# Side-chain swaps in a nanobody against a Solanoideae ubiquitin-like domain

The starting design was a nanobody (VHH) that lay with its CDR3 loop along a strand of the target, a ubiquitin-like domain-containing protein from Solanoideae. All structures and binding effects described here were computed, and experiments might show otherwise.

Target sequence, possibly one domain of the protein: MEGNKRNKRPFEEPSDKNHINLKIKSQDGTFMYYKVKPTSIMKRIFMSYSERKQILNYKTVRFLYNGNRVSSRSTVNQLGLEDGDEIDAMLDQEGGGFAN

Starting binder sequence: EVQLVESGGGLVQAGGSLRLFCAASGFTFSDRDFAWLRQAPGKRREWVAYINTRDSTDYADSVRDRFTISRDNAKNTVSLQMNSLKPEDTAIYFCAAFYSIPVSGDIYFLPNIHWGQGTQVTVSS

In silico complex, binder last:
């Protein structure tokens, strides 16, 4: 290796290096935490949340970031989500909800 | 009762060293991944160092080669050796304990994260 050159080939990072932490807040005040990449698709996160909350269809849950509905088709990066950001999950009330 | 208690923070000159400790109780220590995170004034809490149940480790780029995370399953402690400290390392440092459950190849669910209260590290120039 000569002169002012430096090795430019990046070492491939382990899977955790490009992750950020997100949390989903339920209406009952509990949190579910996720490690995700900027390229992660929100649909998979929402499906996981719904499965673990025993909700059959994740589409019946309204997911909000800063009060705005989050598209399940968006990536983490497209939404501008940063490490530590919180998403609110709003469930329909029993017997009083709209079809969602 | 689940507890994580951080210690070892303080004031140190730039170029100095500190060692942080996290004492864990109330759960099976060897089953958990651990991390150190930090939060500087006006900034978001960021990941600093990670260690899994098999002692595989990873670090944020800003601390790589200066910080070393380790765990002692016999003493139920996690530590962070911090060398060559810079003013930019000034923050509250938190210990976290969790499982990492894969959802997909790029998404992990972290059930039951437990957090410590944090310990202040201040690096003067």
């Amino acid at each position: 290796m000569e002169g002012n050159k430096r090795n430019k080939r990046p070492f491939e990072e382990p899977s955790d290096k490009n992750h950020i932490n997100l949390k989903i807040k339920s209406q009952d005040g509990t949190f579910m935490y996720y490690k995700v990449k900027p390229t992660s698709i929100m649909k998979r996160i929402f499906m996981s949340y719904s499965e673990r909350k025993q909700i059959l269809n994740y589409k019946t849950v309204r997911f909000l970031y800063n009060g705005n509905r989050v598209s399940s088709r968006s990536t983490v990066n497209q939404l501008g989500l940063e490490d530590g950001d919180e998403i609110d999950a709003m469930l329909d009330q029993e017997g009083g909800g709209f079809a969602n | 009762e689940v507890q994580l208690v951080e210690s070892g923070g303080g004031l140190v000159q730039a170029g100095g060293s500190l060692r942080l400790f996290c004492a864990a109780s109330g759960f099976t220590f060897s089953d958990r991944d651990f991390a150190w995170l930090r939060q500087a004034p006006g900034k978001r809490r960021e990941w600093v160092a990670y260690i899994n149940t098999r002692d595989s480790t990873d670090y944020a780029d800003s601390v790589r080669d200066r910080f070393t995370i380790s765990r002692d399953n016999a003493k139920n402690t996690v530590s962070l050796q911090m060398n060559s400290l810079k003013p930019e390392d000034t923050a509250i440092y938190f210990c976290a304990a969790f499982y990492s459950i894969p959802v997909s190849g790029d998404i992990y669910f972290l059930p039951n994260i437990h957090w410590g209260q944090g310990t202040q590290v201040t690096v003067s120039s």

Residues are numbered sequentially along each chain, without an antibody scheme. Binder Y108 and L110 formed backbone-to-backbone hydrogen bonds with target K35 and Y33, respectively. Binder I107 and F109 sat between that strand and the target helix, flanked by further CDR3 contacts. Outside the loop, binder D58 paired with target K17, binder W47 met target N21, and binder R44 formed salt bridges with target E82 and D85.

Each design was made from, and compared with, the best one so far, called the reference.

## 1. I107->Y

When I107->Y was introduced, the prediction was looser binding than in the starting design. Binder I107 had nestled against target V36, S40, R44 and I45, whereas the tyrosine variant could not be placed reliably. This space between strand and helix probably suited a compact aliphatic group better than a large ring with a polar tip. Isoleucine was retained.

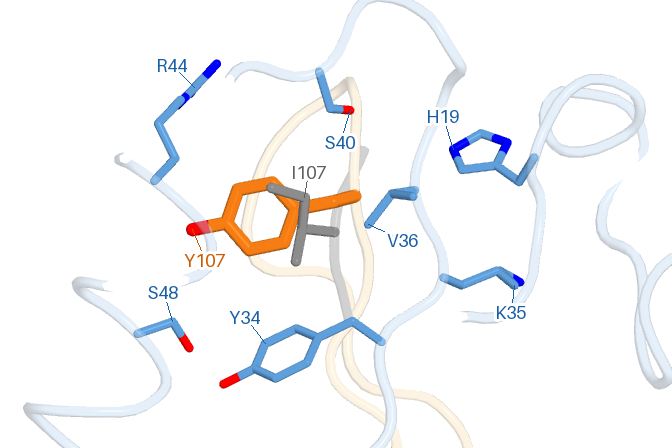
Binder I107->Y near target V36, S40 and R44, with the old side chain in gray, the new one in orange and target residues in blue. These views use one predicted model apiece and draw its polar contacts as dashes; a bond that most other predictions lack is treated as absent in the text.

## 2. F109->V

According to the prediction, the F109->V variant bound better than the reference. Valine touched the same target residues as phenylalanine, M32, Y34 and R52, so a small hydrophobic side chain could also reach this patch. The unchanged contacts did not explain the gain. This design became the reference.

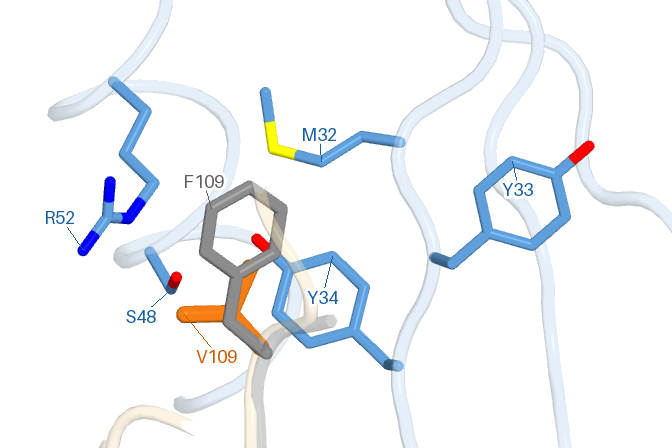
Binder F109->V beside target M32, Y34 and R52.

## 3. Y59->F/I107->A/Y108->Q

Introducing Y59->F/I107->A/Y108->Q greatly decreased predicted affinity. Binder Y59 in CDR2 had made no lasting contact, but I107 had filled the space by target V36 and I45, and binder Y108 had paired with the backbone of target K35. The variant had no dependable binding orientation. Alanine may have left a hydrophobic cavity, although the swaps could not be judged separately. None was kept.

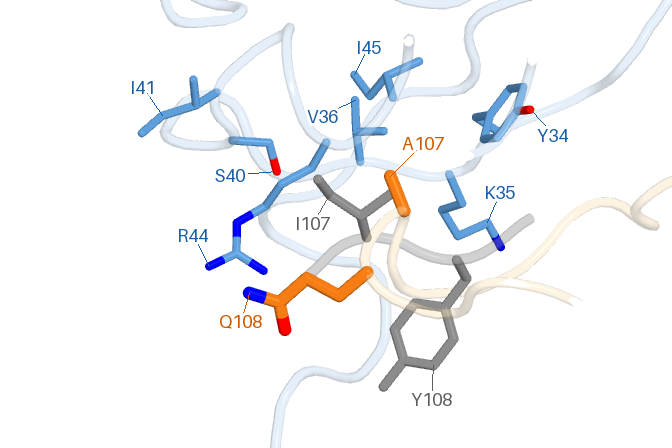
Binder I107->A/Y108->Q with target K35, V36, R44 and I45.

## 4. Y50->L/Y59->F/Y108->H

In silico, Y50->L/Y59->F/Y108->H lowered affinity sharply and was discarded. Binder Y50 had grazed target K35, while its replacement leucine rested on target F11. Binder position 59 still lacked a steady partner, and H108 preserved the backbone bond to target K35. The nanobody shifted, however, and its D58 left target K17. Preserving that backbone bond was evidently insufficient, but no single swap could be blamed.

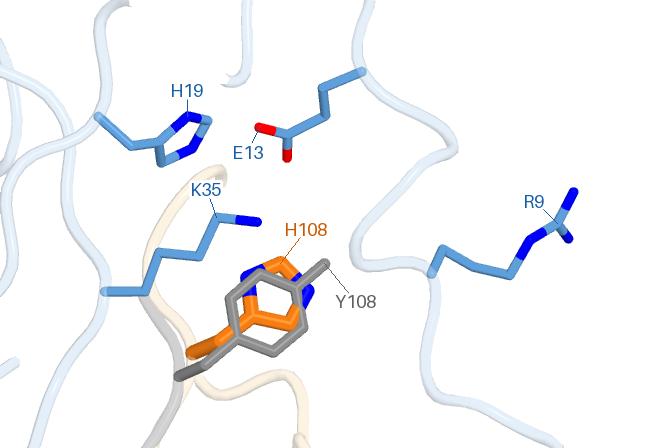
Binder Y108->H with target R9, E13, H19 and K35.

## 5. V109->L

With V109->L in place, the binder was predicted to underperform the reference. Leucine still reached target M32, Y34 and R52, but the nanobody moved, separating binder D58 from target K17 and binder L110 from target Y34. Leucine's shape may have been accommodated at the expense of these other contacts. Valine stayed.

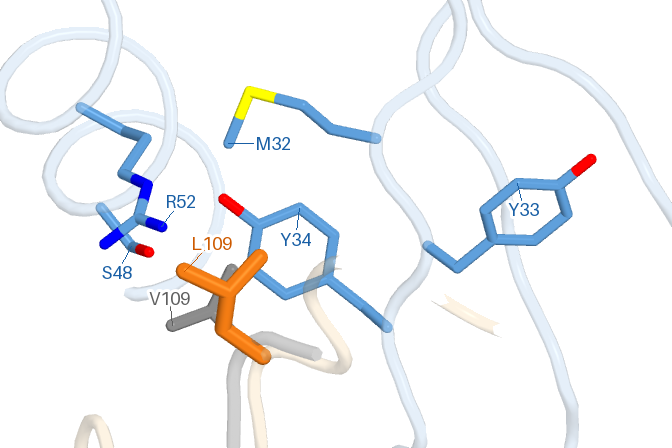
Binder V109->L beside target M32, Y34 and R52.

## 6. S104->Q

Incorporating S104->Q left computed affinity about the same. Binder S104 had leaned on target R44 in the helix, and the longer glutamine added a hydrogen bond to it. Binder P111 also settled against target R52, while binder R64 approached the similarly positive target K17. That repulsion may have offset the added contacts. The swap was not carried forward.

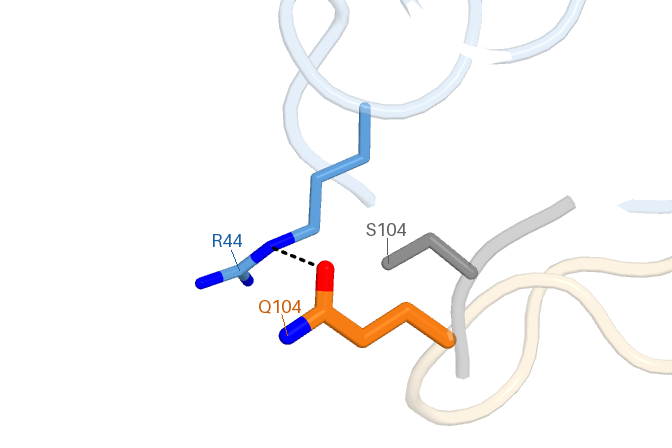
Binder S104->Q next to target R44.

## 7. Y108->D

When Y108->D was introduced, modelled binding became much looser. Binder Y108 had bonded to target K35 through its backbone, which aspartate could in principle also do, yet no well-defined complex emerged. A negative charge near the lysine brought no apparent benefit. Aspartate's low tendency to form strands, or the loss of the ring, may have unsettled this part of CDR3. Tyrosine was kept.

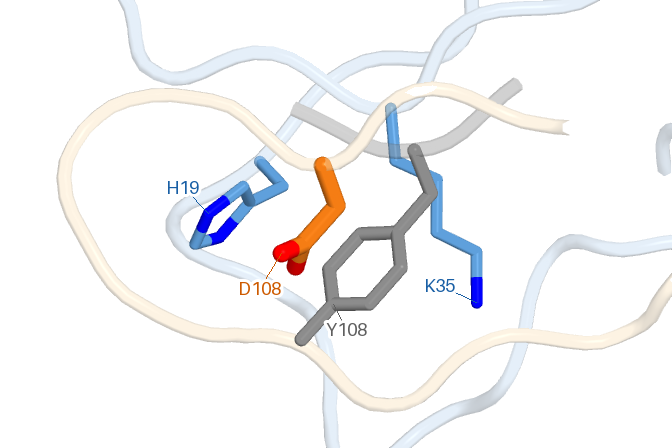
Binder Y108->D near target H19 and K35.

## 8. S104->D/V109->D/L110->I

The prediction had the S104->D/V109->D/L110->I variant binding far worse than the reference, which was retained. Binder S104 had touched target R44, binder V109 the patch around target M32, and binder L110 target Y33 and Y34. After the swaps, the nanobody's placement was uncertain. The cost of burying a carboxylate at binder position 109 was one plausible cause, but that swap was not tested alone.

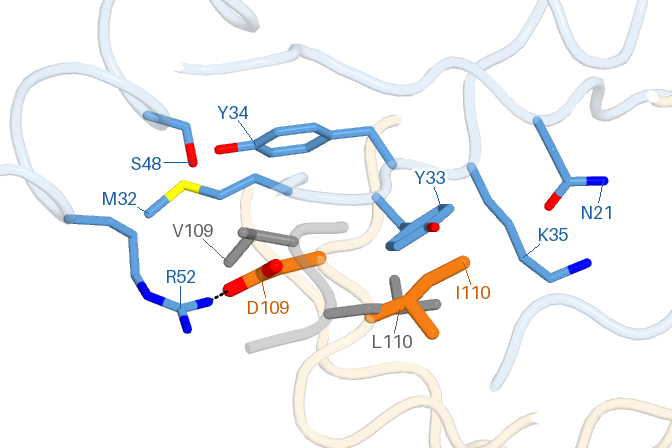
Binder V109->D/L110->I with target M32, Y33, Y34 and R52.

## 9. V109->I

Introducing V109->I caused a large decrease in expected affinity, so valine remained. Valine's contacts with target M32, Y34 and R52 gave way to an unresolved binding mode. Isoleucine is only a methylene group larger, and the contacts did not account for so large a loss. Bulk alone seemed an unlikely cause, since phenylalanine had fitted here.

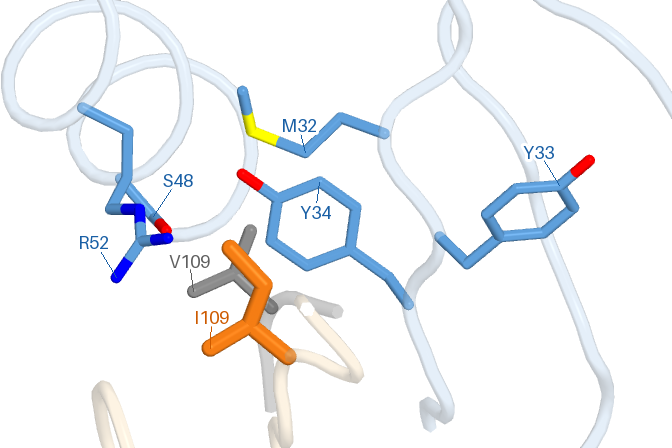
Binder V109->I beside target M32, Y34 and R52.

## 10. D58->E

In silico, D58->E raised affinity for the target. In CDR2, binder D58 had rested against target K17. Glutamate instead formed a hydrogen bond with target H19 and a salt bridge with target K35. Its extra methylene probably carried the same negative charge far enough to reach these partners. This design, containing V109 and E58, became the reference.

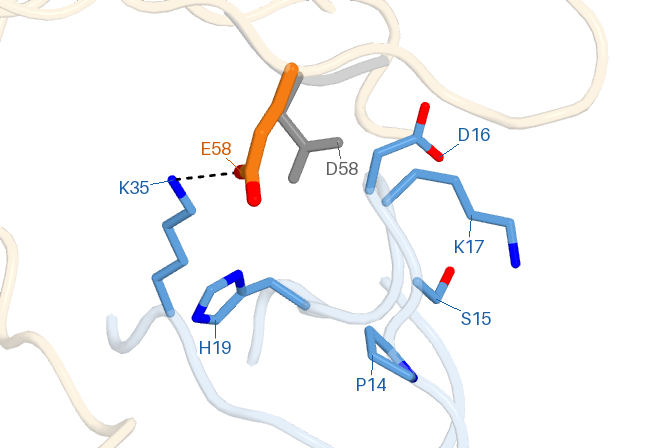
Binder D58->E among target K17, H19 and K35.

## 11. L110->P

With L110->P in place, the modelled binder fell far short of the reference. Binder L110 had lain against target Y33 and K35 and bonded to the backbone of Y33, while the variant found no settled position. Proline lacks an amide hydrogen and restricts the backbone, so it probably disrupted the strand pairing. Leucine was retained.

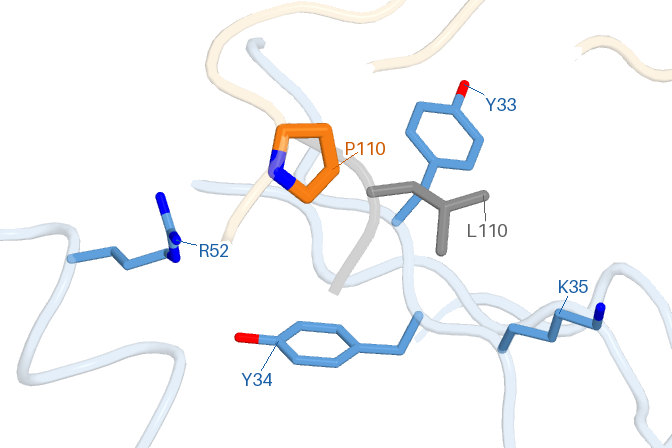
Binder L110->P, overlaid on the earlier design's pose, with target Y33, Y34 and K35.

## 12. Y108->K/V109->W/I113->V

Incorporating Y108->K/V109->W/I113->V was predicted to reduce affinity severely. The original CDR3 residues had met target K35, the M32 patch and Y33, respectively, and no convincing arrangement replaced those contacts. Repulsion from target K35, crowding by tryptophan and reduced cover of target Y33 were all possible, but could not be told apart. The design was dropped.

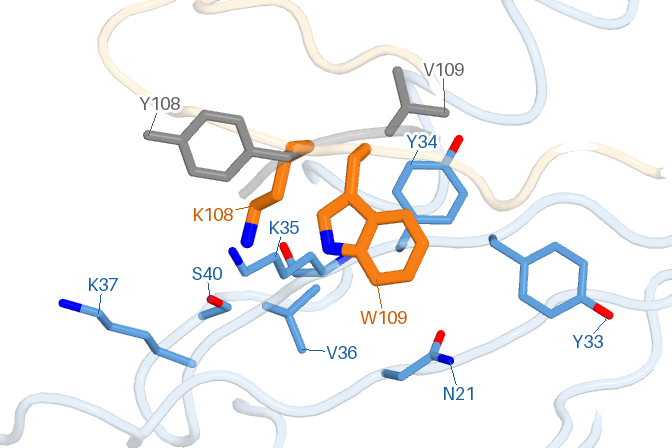
Binder Y108->K/V109->W, overlaid on the earlier design's pose, with target Y33, Y34, K35 and K37.

## 13. D106->K

When D106->K was introduced, much looser binding was predicted. Binder D106 in CDR3 had sat against target K37, and the lysine variant could not be positioned with confidence. A short acidic side chain likely suited this positive neighbour, whereas a long basic one could both crowd and repel it. Aspartate stayed.

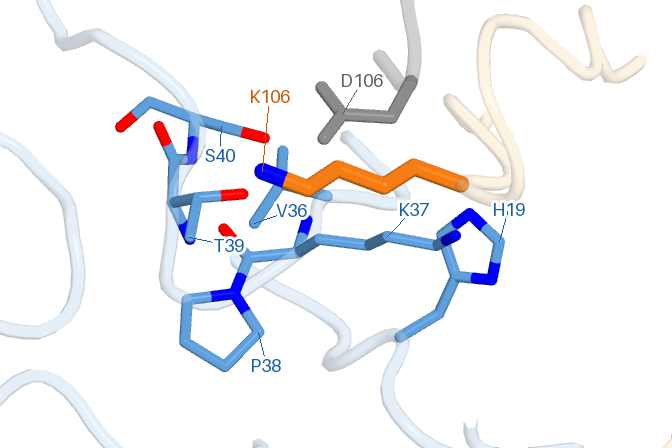
Binder D106->K, superimposed on the earlier design's pose, near target H19, K37 and S40.

## 14. V103->H

According to the prediction, the V103->H variant bound far worse than the reference and was set aside. Binder V103 in CDR3 had touched S48 on the target helix, but the variant's contacts could not be assigned. The larger, more polar imidazole may have fitted poorly where the loop approached the helix.

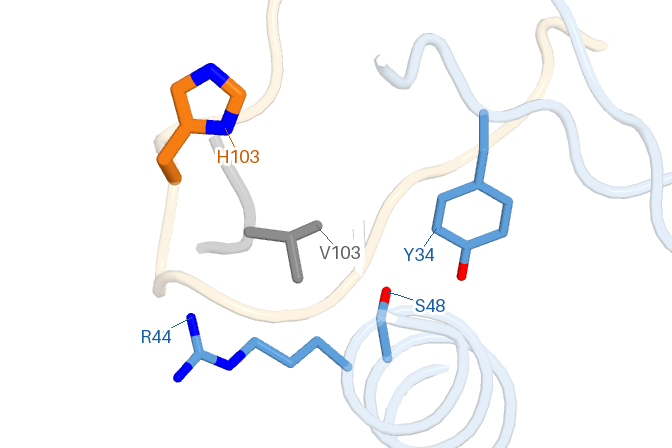
Binder V103->H, overlaid on the earlier design's pose, with target Y34, R44 and S48.

## 15. E58->Q/Y59->L/V109->P

Introducing E58->Q/Y59->L/V109->P steeply decreased computed affinity, and no reliable complex was obtained. Glutamine removed the charge that had paired with target K35, and leucine replaced a tyrosine that only brushed target K17. Proline replaced the valine facing target M32, Y34 and R52, midway along the paired backbone. Either the lost charge or a distorted strand could have contributed. The reference was unchanged.

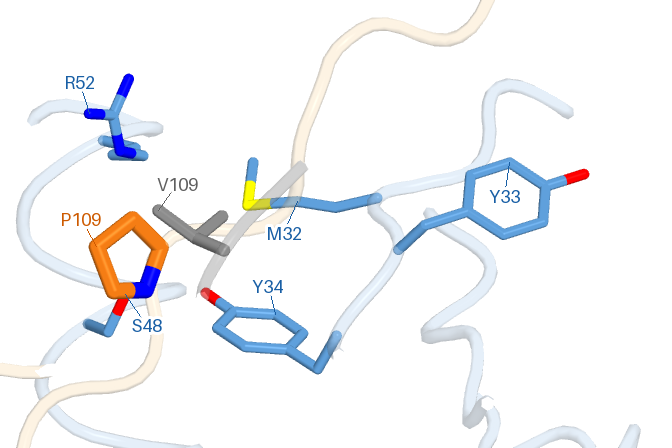
Binder V109->P, superimposed on the earlier design's pose, beside target M32, Y34 and R52.

## 16. D106->Y

In silico, D106->Y lowered affinity greatly and was not kept. Aspartate had contacted target K37, whereas tyrosine left the binding orientation undetermined. Because a neutral ring fared poorly here just as lysine had, repulsion alone could not explain both results. The position more likely depended on aspartate's negative charge, its small size, or both.

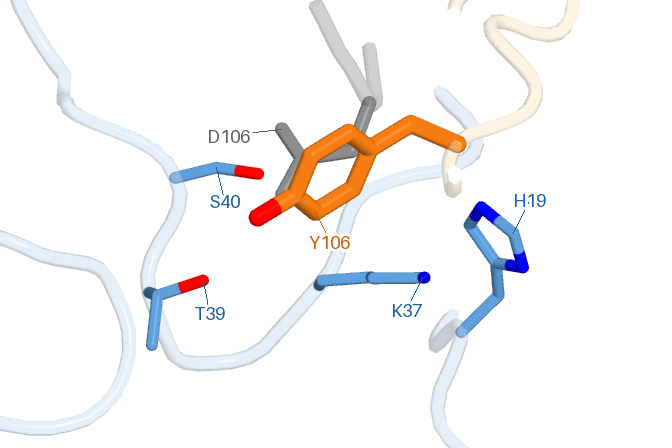
Binder D106->Y, overlaid on the earlier design's pose, near target H19, K37 and S40.

## 17. D55->G/V109->F/P111->A

With D55->G/V109->F/P111->A in place, the binder was predicted to outbind the reference. Binder position 55 in CDR2 had no persistent contact before or after. The restored phenylalanine met target M32, Y34 and R52 as valine had, and alanine gave up proline's glancing contact with target R52. Elsewhere, binder D61 and the backbone of binder Y59 gained hydrogen bonds to target N18.

Glycine and alanine may have let the loops settle differently, but no swap could be credited individually, and phenylalanine had earlier ranked below valine. All three swaps entered the new reference.

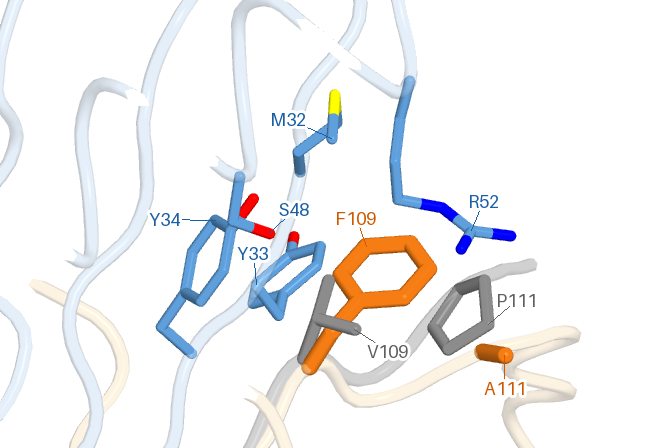
Binder V109->F/P111->A with target M32, Y34 and R52.

## 18. E58->S

Incorporating E58->S reduced predicted affinity. Serine lost glutamate's hydrogen bond to target H19 and salt bridge to target K35, and only skimmed target D16 and K17. Binder Y59 and D61 also lost their bonds to target N18, as did binder W47 to target D83. Together with the aspartate comparison, this suggested that the position needed reach, probably combined with negative charge. Glutamate was retained.

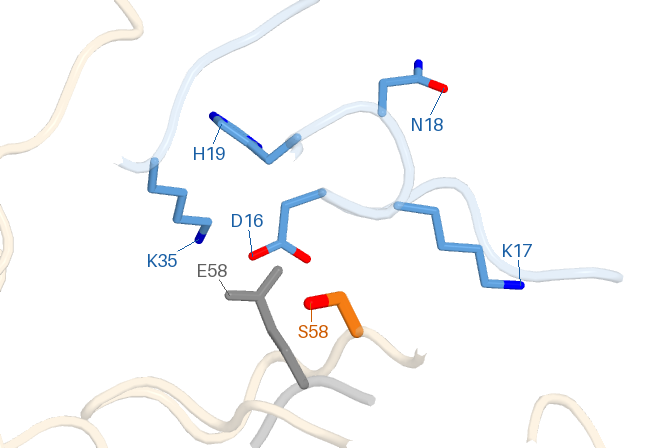
Binder E58->S among target D16, K17, H19 and K35.

## 19. Y99->V

When Y99->V was introduced, predicted binding held roughly steady. Neither side chain at this CDR3 position engaged the target consistently, which probably explained the tolerance. The backbone bond from binder Y59 to target N18 disappeared without a clear penalty. The reference kept its tyrosine.

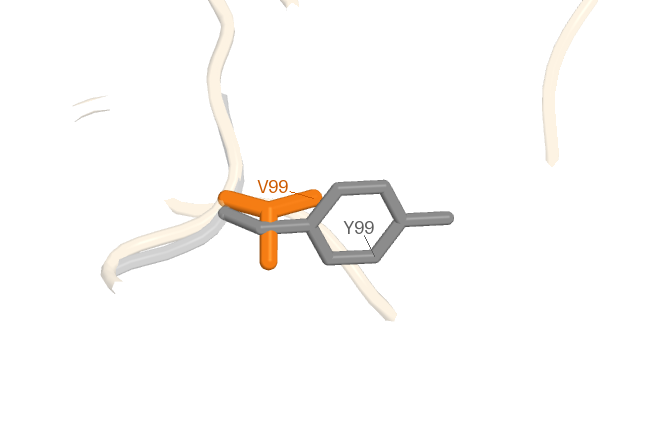
Binder Y99->V, with no target residue near enough to be drawn.

## The resulting design and the target's preferences

Design 17 was the best overall and was predicted to bind far better than the starting design. It carried D55->G/D58->E/P111->A, with position 109 back at phenylalanine, and its interface was modelled with confidence.

Final binder sequence: EVQLVESGGGLVQAGGSLRLFCAASGFTFSDRDFAWLRQAPGKRREWVAYINTRGSTEYADSVRDRFTISRDNAKNTVSLQMNSLKPEDTAIYFCAAFYSIPVSGDIYFLANIHWGQGTQVTVSS

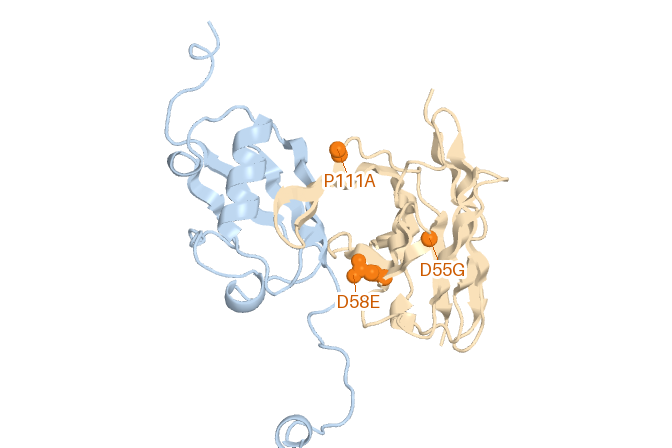
The whole final complex, with the target in pale blue, the binder in pale orange and side chains that differ from the start as orange spheres.

The predictions favored a CDR3 that paired with the target strand at Y33 and K35, using binder L110 and Y108. Around that pairing, they favored aliphatic binder I107 between strand and helix, compact binder V103 against target S48, and short, acidic binder D106 beside target K37. Binder position 109 suited valine or phenylalanine, apparently depending on the surrounding sequence. Leucine and isoleucine both fell below valine, so hydrophobicity alone was not enough.

Outside CDR3, the predictions favored glutamate at binder position 58, long enough to reach target H19 and K35. The best design also held binder R44 against target E82 and D85, binder W47 over target H19 to N21, and binder D61 and R64 at target N18, although these framework positions were never varied. Binder positions 99 and 104 tolerated the single swaps tried without gain.

The changes to avoid, by these predictions, were proline in the binder's paired strand, aspartate at 108, bulky polar rings at 103 or 107, lysine or tyrosine at 106, and a shorter side chain at 58.